Mutating a minibinder against LSm5

The target was the eukaryotic U6 snRNA-associated Sm-like protein LSm5, a subunit of ring-shaped RNA-binding complexes. Its site comprised a largely hydrophobic strand near the C terminus, a neighboring helix and a charged hairpin.

Target sequence: MATSTTDTNPSQLLPLELVDKCIGSRIHIVMKSDKEIVGTLLGFDDFVNMVLEDVVEFELTAEGRRVTKLDQILLNGNNITMLIPGSEGPEV

Starting binder sequence: SLKRKILKKQLKILLMTLKVKEATEEFLKEIEKEIEELLKFVKEFFGWSDEEFERIKNLLFRVVRRTYKKYPNAVIIAYFNLYNN

In silico complex, binder last:
């Protein structure tokens, strides 16, 4: 791709620039499904599909909030609603 | 096409850095208004029912208020990816 980088208006990248600054840091992600994910952001693509490590997943159930720990996950950007740098998510 | 023009508008960032010790109700209502405006756009784009719109709106409002109670200087990025749907 010889000339791709100069065709994009920098203002169209500002939201992703904020996400890019979170690489290597903890990020709190809110999903459409009432799941919340906290993990260390390893990377993301143009569709905001994200790879995270050292993940804690919070899910609200009828019996309370369930906490699941995962080593590494891939999140589909279609299910993401909010990103909150540095938040540790809900308290249990 | 119309869908392509709509796709270029889907990303909205609520970038707010507060130097105060806690968020005021006025501040929270302003953020909720911005989220609701984004969700109205998303609802029209995906054809959400009123029930789904209200469910997601209430989810996001709850998370926003919980977040600012604990992290008064939080940066919240509200995002809906229209390219993968």
């Amino acid at each position: 791709m010889a000339t791709s980088t100069t065709d994009t208006n920098p203002s169209q990248l500002l939201p992703l620039e904020l996400v890019d600054k979170c690489i290597g840091s903890r990020i709190h992600i809110v999903m459409k499904s009432d799941k919340e994910i906290v993990g260390t952001l390893l990377g993301f693509d143009d569709f905001v599909n994200m790879v995270l490590e050292d993940v804690v997943e919070f899910e609200l159930t009828a019996e309370g909030r369930r906490v699941t720990k995962l080593d590494q996950i891939l999140l589909n950007g279609n299910n993401i609603t909010m990103l909150i740098p540095g938040s540790e998510g809900p308290e249990v | 096409s119309l869908k392509r023009k709509i796709l270029k508008k889907q990303l909205k960032i609520l970038l707010m850095t507060l130097k105060v010790k806690e968020a005021t109700e006025e501040f929270l209502k302003e953020i909720e208004k911005e989220i609701e405006e984004l969700l109205k756009f998303v609802k029209e784009f995906f054809g959400w029912s009123d029930e789904e719109f209200e469910r997601i709106k209430n989810l996001l409002f709850r998370v926003v208020r919980r977040t600012y109670k604990k992290y008064p200087n939080a940066v919240i990025i509200a995002y809906f990816n229209l390219y993968n749907n």

Every structure and binding outcome here came from prediction, and nothing was measured.

In the starting design, binder Ile77 and Tyr79 made backbone hydrogen bonds with target Leu83 and Thr81. The binder's third helix covered target Val30, Met82 and Ile84 and formed salt bridges with Asp34 and Glu36, while its first helix met target Pro15 and Leu18.

Trial 1 introduced Y71S and N84P. Binder Tyr71 had rested on target Ser87 and hydrogen-bonded to the Glu88 backbone, while binder Asn84 had no lasting contact. By the model, binding was about as likely as before, so the starting design stayed. Ser71 lost the tyrosine's contacts and Pro84 met target Asn78, so losses and gains may have balanced.

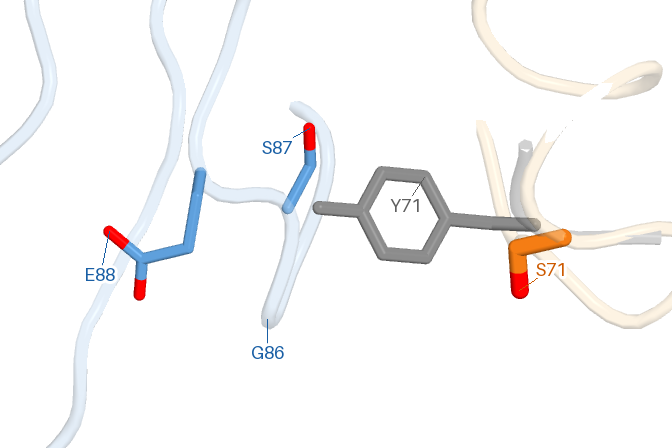
Y71S, with the old side chain in gray, the new one in orange and target Gly86, Ser87 and Glu88 in blue. The close-ups each come from a single predicted structure, whose polar contacts are dashed; some don't hold up in repeat predictions, and the text doesn't count them.

Trial 2 combined I13M and R66I. Binder Ile13 had touched target Pro15, and binder Arg66 had paired with target Glu36 and lain against Pro90, near the like charge of Arg65. The variant was less likely to bind, by the model, and was dropped. Neither new residue held a contact. Losing the salt bridge plausibly hurt, though either mutation could have been responsible.

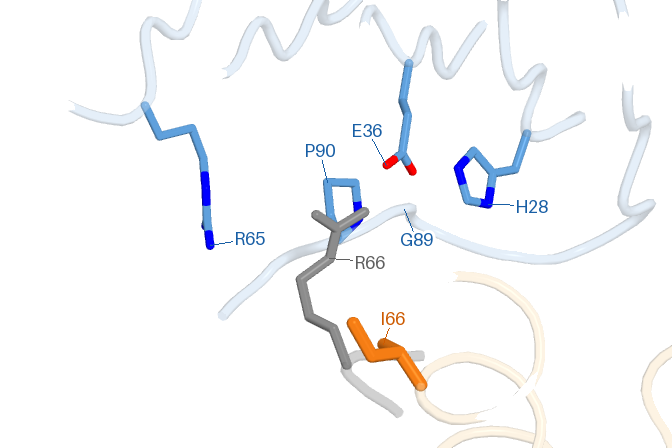
R66I with target His28, Glu36, Arg65 and Pro90.

Trial 3 made A78L and N85Q. Binder Ala78 had only grazed target Thr81 and Met82, and binder Asn85 had hydrogen-bonded to target Asn78. The model found this design more likely to bind, and it became the best design so far. Leu78 settled against target Met82, Gln85 had no stable partner, and the shifted binder brought Leu59 onto target Val30. Better coverage of the hydrophobic methionine was a likely reason, although the mutations were not tested separately.

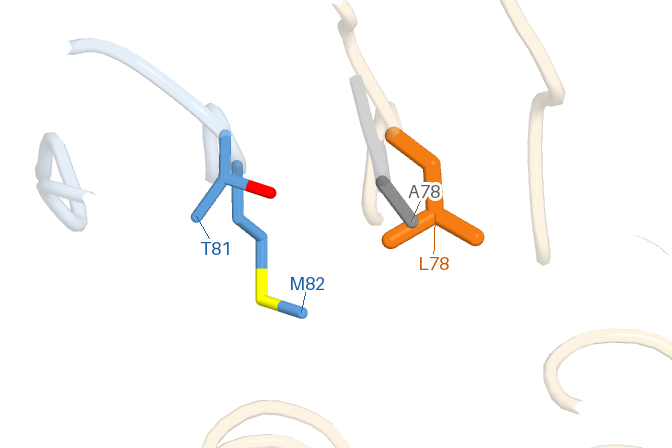
A78L with target Thr81 and Met82.

Trial 4 tried E30K, Y71I and Y79F. Binder Glu30, in the second helix, had brushed target Ala2, and Tyr71 still met target Ser87 and Glu88. Binder Tyr79 had hydrogen-bonded to the backbone of target Phe47 and touched Val48, Gly77 and Ile80. The predicted chance of binding hardly moved, and none was kept. Ile71 retained only target Ser87, while Phe79 lost the bond to target Phe47 but reached Leu83. Both tyrosine hydroxyls appeared dispensable.

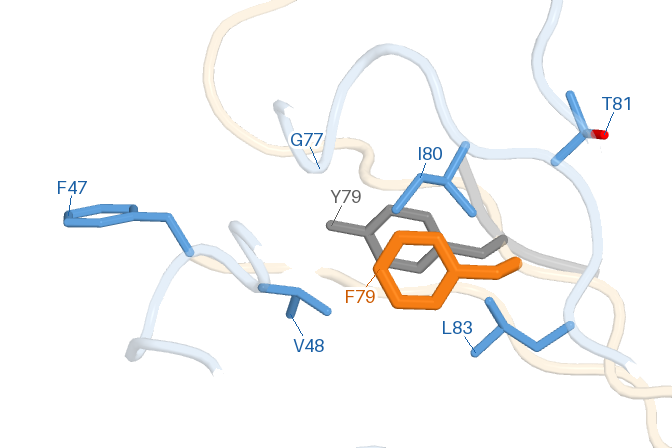
Y79F with target Phe47, Val48, Gly77, Ile80, Thr81 and Leu83.

Trial 5 put V75G and L82W in the binder's tail. Val75 had lightly touched target Leu18 and Leu83 through Pro85, while Leu82 had no regular partner. Binding became less likely, by the model, and both were discarded. The binder shifted, and its Trp82 only skimmed target Asn78. The contacts did not explain the decline, but glycine may have loosened the segment leading into the backbone pairing.

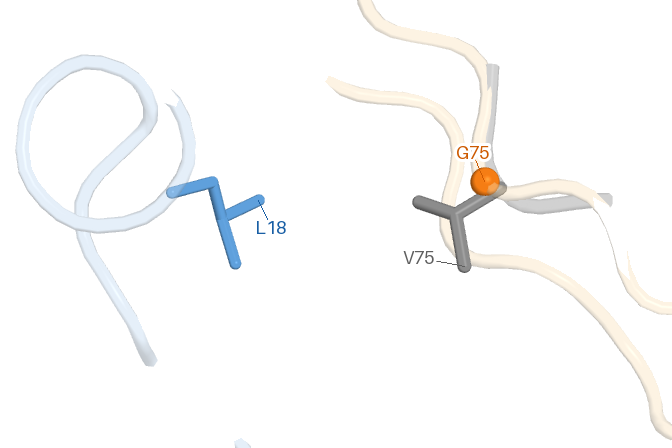
V75G with target Leu18.

Trial 6 brought K19S, I56K and I77F. Binder Lys19 had no persistent contact, Ile56 had leaned on target Lys32, and Ile77 on target Leu18 and Leu83. The model judged the result far less likely to bind, and it was rejected. Lys56 bonded to target Asp34 and the backbone of Met31 and Lys32, while binder Arg55 lost its own bond there. Phe77 added target Pro15 and Pro85. The added contacts did not account for the fall; perhaps the ring crowded the site, or the lysine was costly to strip of water.

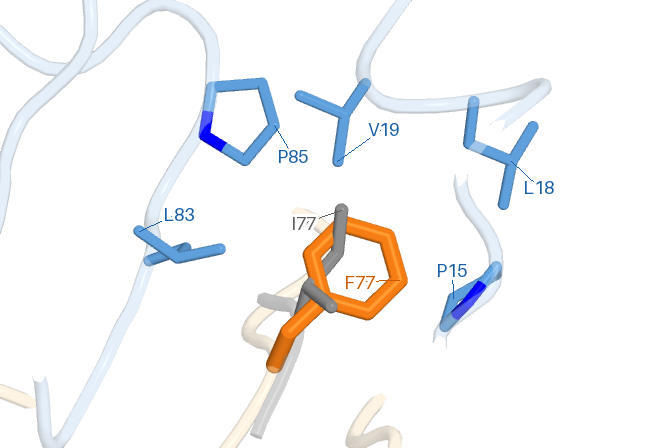
I77F with target Pro15, Leu18, Val19, Leu83 and Pro85.

Trial 7 paired L15N with L60I. Binder Leu15 had sat against target Pro15 and Leu16, and binder Leu60 against target Thr81 and Met82. This design was far more likely to bind, by the model, and both mutations were carried forward. Asn15 made no lasting contact, and Ile60 kept target Met82. In the shifted pose, binder Leu14 reached target Leu18, and binder Ile77 reached target Pro15 and Pro85. Either mutation may have let these other residues seat better.

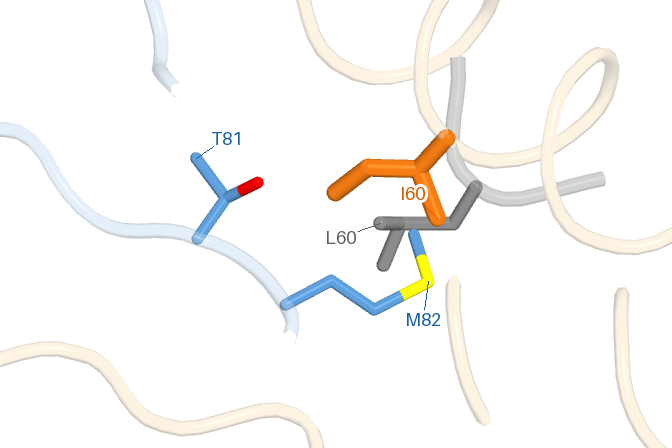
L60I with target Thr81 and Met82.

Trial 8 tested T67V, L78I and Y79F. Binder Thr67 had touched target Ile84, Leu78 target Met82, and Tyr79 target Leu16 and Val48. The modelled likelihood of binding was similar, and the best design so far stood. Val67 kept its contact, Ile78 drew back from target Met82, and Phe79 added target Leu83. These small packing changes may have cancelled.

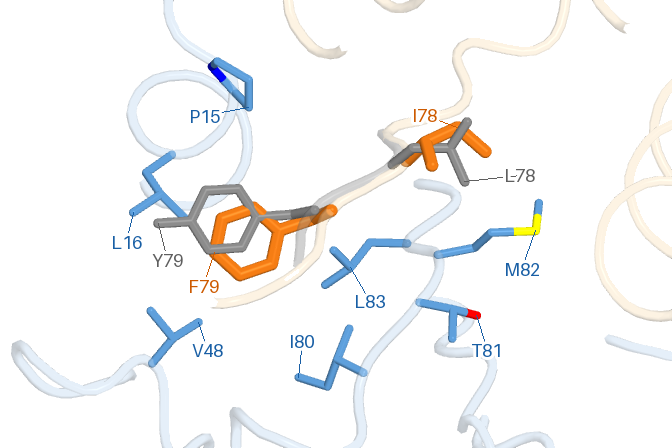
Y79F and L78I with target Leu16, Val48, Thr81, Met82 and Leu83.

Trial 9 made L14V and R62Y. Binder Leu14 had covered target Pro15 and Leu18, and binder Arg62 had formed a salt bridge with target Asp34. The variant was about equally likely to bind, by the model, and was set aside. Tyr62 held no contact, suggesting that this salt bridge mattered little. Val14 kept only target Leu18, which the binder's own Leu18 now also touched.

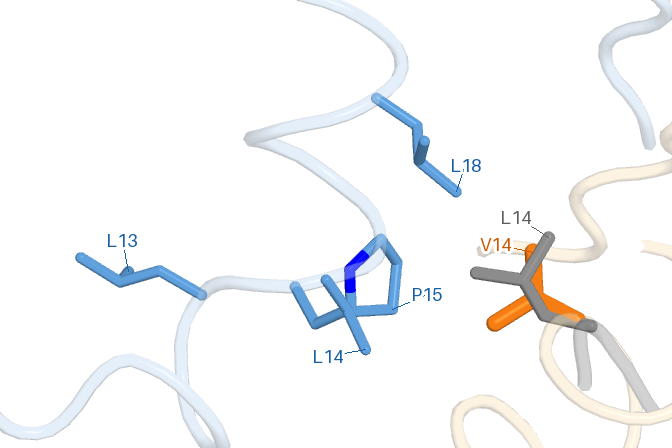
L14V with target Leu13, Leu14, Pro15 and Leu18.

Trial 10 joined L59N and Y71I. Binder Leu59 had lain on target Val30 and Lys32, and Tyr71 had met target Ser87 and Glu88. The model saw little difference in the chance of binding, and neither was adopted. Asn59 made only glancing contacts, and Ile71 kept target Ser87. A new salt bridge from binder Arg62 to target Glu36 may have compensated.

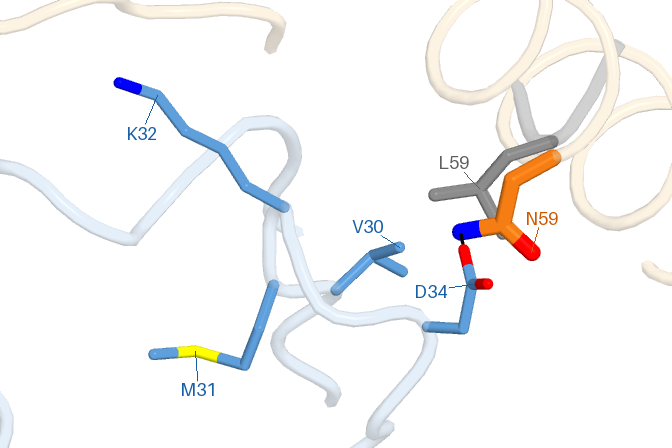
L59N with target Val30, Met31, Lys32 and Asp34.

Trial 11 introduced N15L and R66A. Binder Asn15 had no firm contact, while Arg66 still engaged target Glu36 and Pro90. By the model, binding became far less likely, and the pair was dropped. Ala66 lost those contacts, Leu15 returned to target Pro15, and binder Leu14 came off the target helix. The salt bridge and the seating of the first helix were both plausible causes, in keeping with trials 2 and 7.

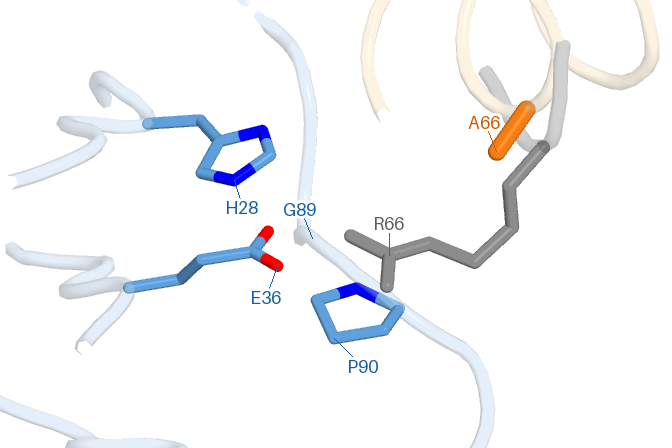
R66A with target His28, Glu36, Gly89 and Pro90.

Trial 12 combined K70R, V75I and Y79Q. Binder Lys70 had paired with target Glu91, Val75 had skimmed the patch around target Leu18 and Pro85, and Tyr79 had touched target Leu16 and Val48. Binding was predicted to be about as likely, and nothing was retained. Arg70 switched to target Glu88, and Ile75 stayed peripheral. Gln79 touched target Val48 and Ile80 and preserved the backbone bond to Thr81, which may explain why a polar residue was tolerated.

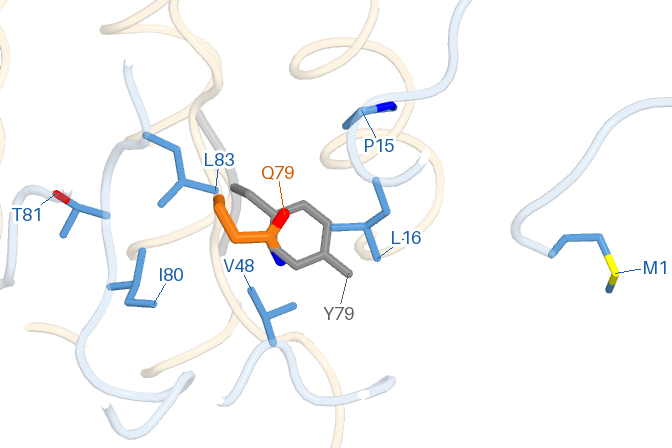
Y79Q with target Leu16, Val48, Ile80 and Thr81.

Trial 13 tried L11E, K29E and Y79L. Binder Leu11 had brushed target Leu13 and Pro15, Lys29 had no stable contact, and Tyr79 still sat on target Leu16 and Val48. The model rated the variant more likely to bind, making it the best design so far. Glu11 lay against target Leu14, Leu79 added target Leu83, and binder Ile77 gained target Val19, while binder Glu29 remained unengaged. Closer packing around the target helix probably helped, though no single mutation could be credited.

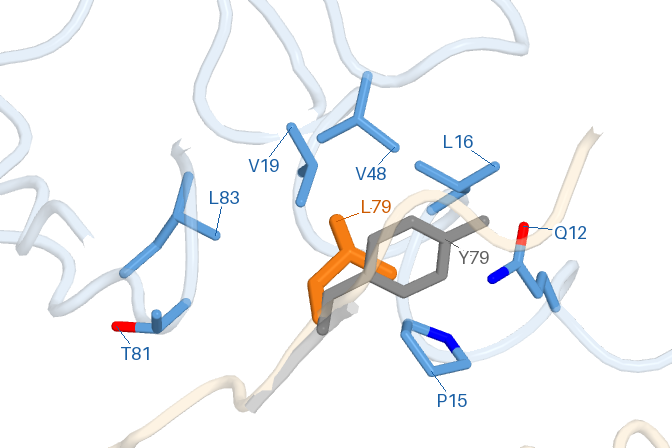
Y79L with target Leu16, Val19, Val48, Thr81 and Leu83.

Trial 14 made E11Y and L59Y. Binder Glu11 had touched target Leu14, and Leu59 target Val30 and Lys32. The computed likelihood of binding held roughly level, and neither was kept. Tyr11 hydrogen-bonded to target Gln12, and Tyr59 spread along the hairpin and bonded to target Glu36. These bonds may merely have replaced bonds to water.

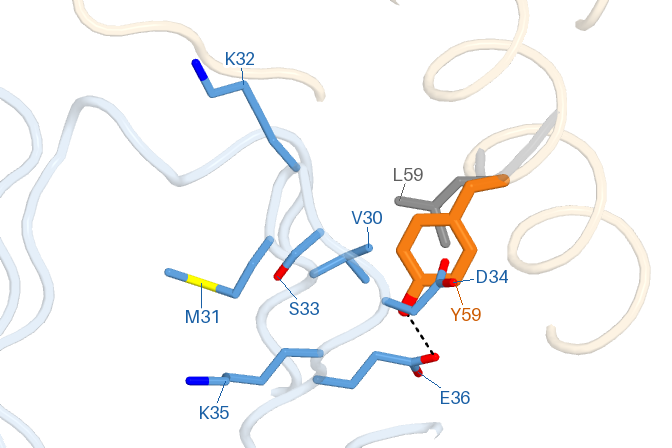
L59Y with target Val30, Lys32, Ser33, Asp34 and Glu36.

Trial 15 placed L59W and V63Y in the third helix. Binder Leu59 had rested on target Val30 and Lys32, and Val63 on target Val30 and Met82. The design was far less likely to bind, by the model, and was discarded. Trp59 extended to target Met31 and Ile80, and Tyr63 to target Glu36, but binder Arg55, Val64 and Ile76 lost their respective holds on target Lys32, Met82 and Ile84. Together, the large rings probably pried nearby contacts apart.

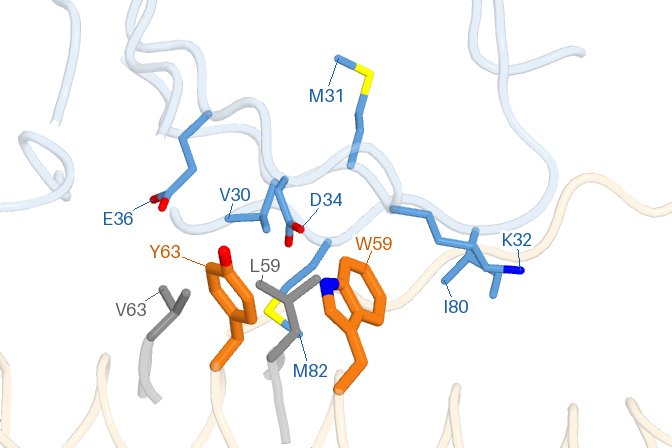
L59W and V63Y with target Val30, Lys32, Glu36, Ile80 and Met82.

Trial 16 tested L14V and Y83N. Binder Leu14 had contacted target Pro15 and Leu18, and Tyr83 target Phe47. The model left the chance of binding essentially unchanged, and the best design so far remained. Val14 kept only target Pro15, while Asn83 stayed on target Phe47 and bonded to the Asp46 backbone. Both positions seemed to accept smaller residues.

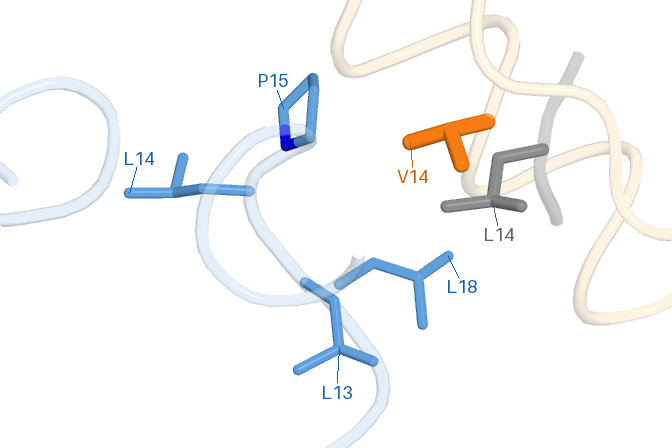
L14V with target Leu13, Leu14, Pro15 and Leu18.

Trial 17 paired V75I with Q85S. Binder Val75 had grazed target Leu18 and Leu83 through Pro85, and binder Gln85 had come to rest on target Phe47. Binding was about as likely, by the model, and neither mutation went forward. Ile75 made the same faint contacts and Ser85 held none, suggesting that the terminal residue contributed little.

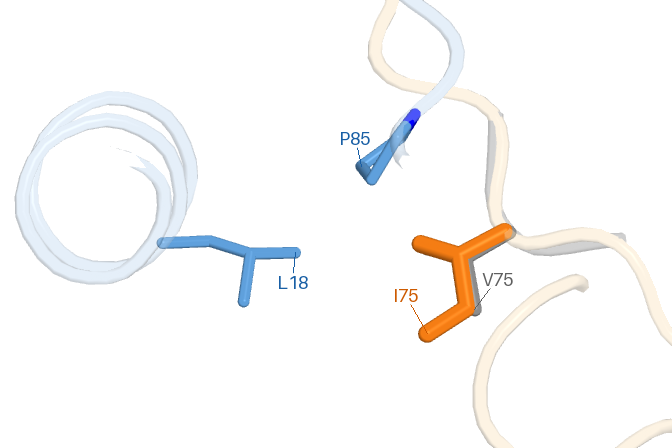
V75I with target Leu18 and Pro85.

Trial 18 introduced Y71W and Y83L. Binder Tyr71 had met target Ser87 and Glu88, and Tyr83 target Phe47. The model found the variant similarly likely to bind, and it was not adopted. Trp71 lay along target Pro85, Gly86 and Ser87 without the hydrogen bond, and binder Leu83 touched target Asp46 and Phe47. These target loops appeared undemanding about side-chain shape.

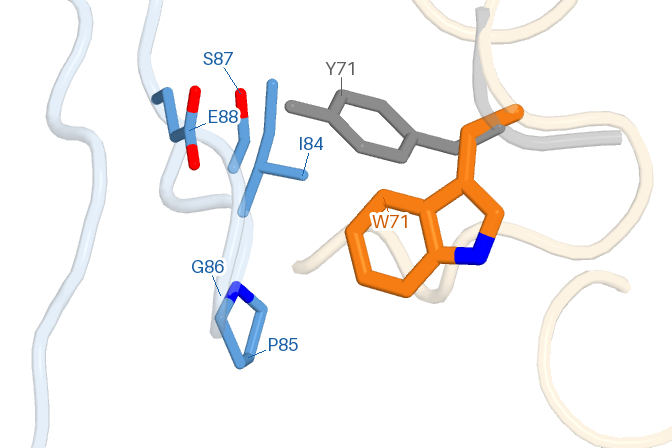
Y71W with target Pro85, Gly86, Ser87 and Glu88.

The best design overall came from trial 13 and carried L11E, L15N, K29E, L60I, A78L, Y79L and N85Q. By the model, it was far more likely to bind than the starting design, and its interface was predicted with confidence.

Final binder sequence: SLKRKILKKQEKILNMTLKVKEATEEFLEEIEKEIEELLKFVKEFFGWSDEEFERIKNLIFRVVRRTYKKYPNAVIILLFNLYNQ

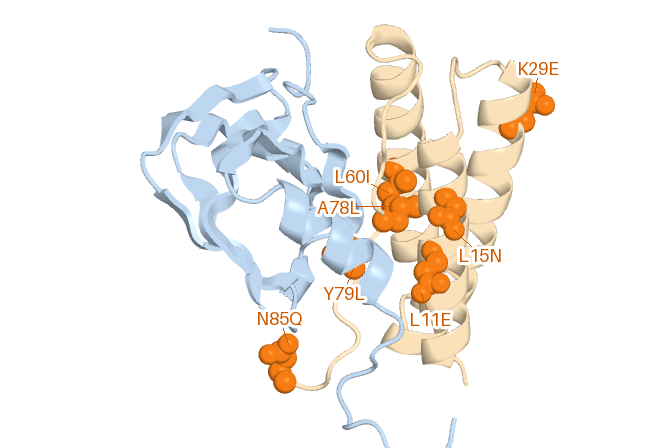
The final complex, with the target in pale blue, the binder in pale orange and side chains that differ from the start as orange spheres.

The predictions favored a binder that paired its backbone at positions 77 and 79 with target Leu83 and Thr81 and surrounded that pairing with medium-sized aliphatic side chains. Binder Ile60, Val63, Val64, Ile76 and Leu78 covered target Met82, while binder Leu14, Ile77 and Leu79 met the target helix. At the rim, the favored designs kept Arg66 beside target Glu36 and Arg55 on the backbone of target Lys32, and the best had a polar Asn15. Binder positions 62, 71, 83 and 85 were permissive, and position 79 accepted several kinds of side chain.

The predictions disfavored variants with an uncharged residue at binder position 66, glycine at 75, large rings at both 59 and 63, or lysine at 56 together with phenylalanine at 77. Because mutations always came in groups, each preference remained an inference. Overall, the model favored a snug fit over the target's hydrophobic strand, and extra contacts alone did not make binding more likely.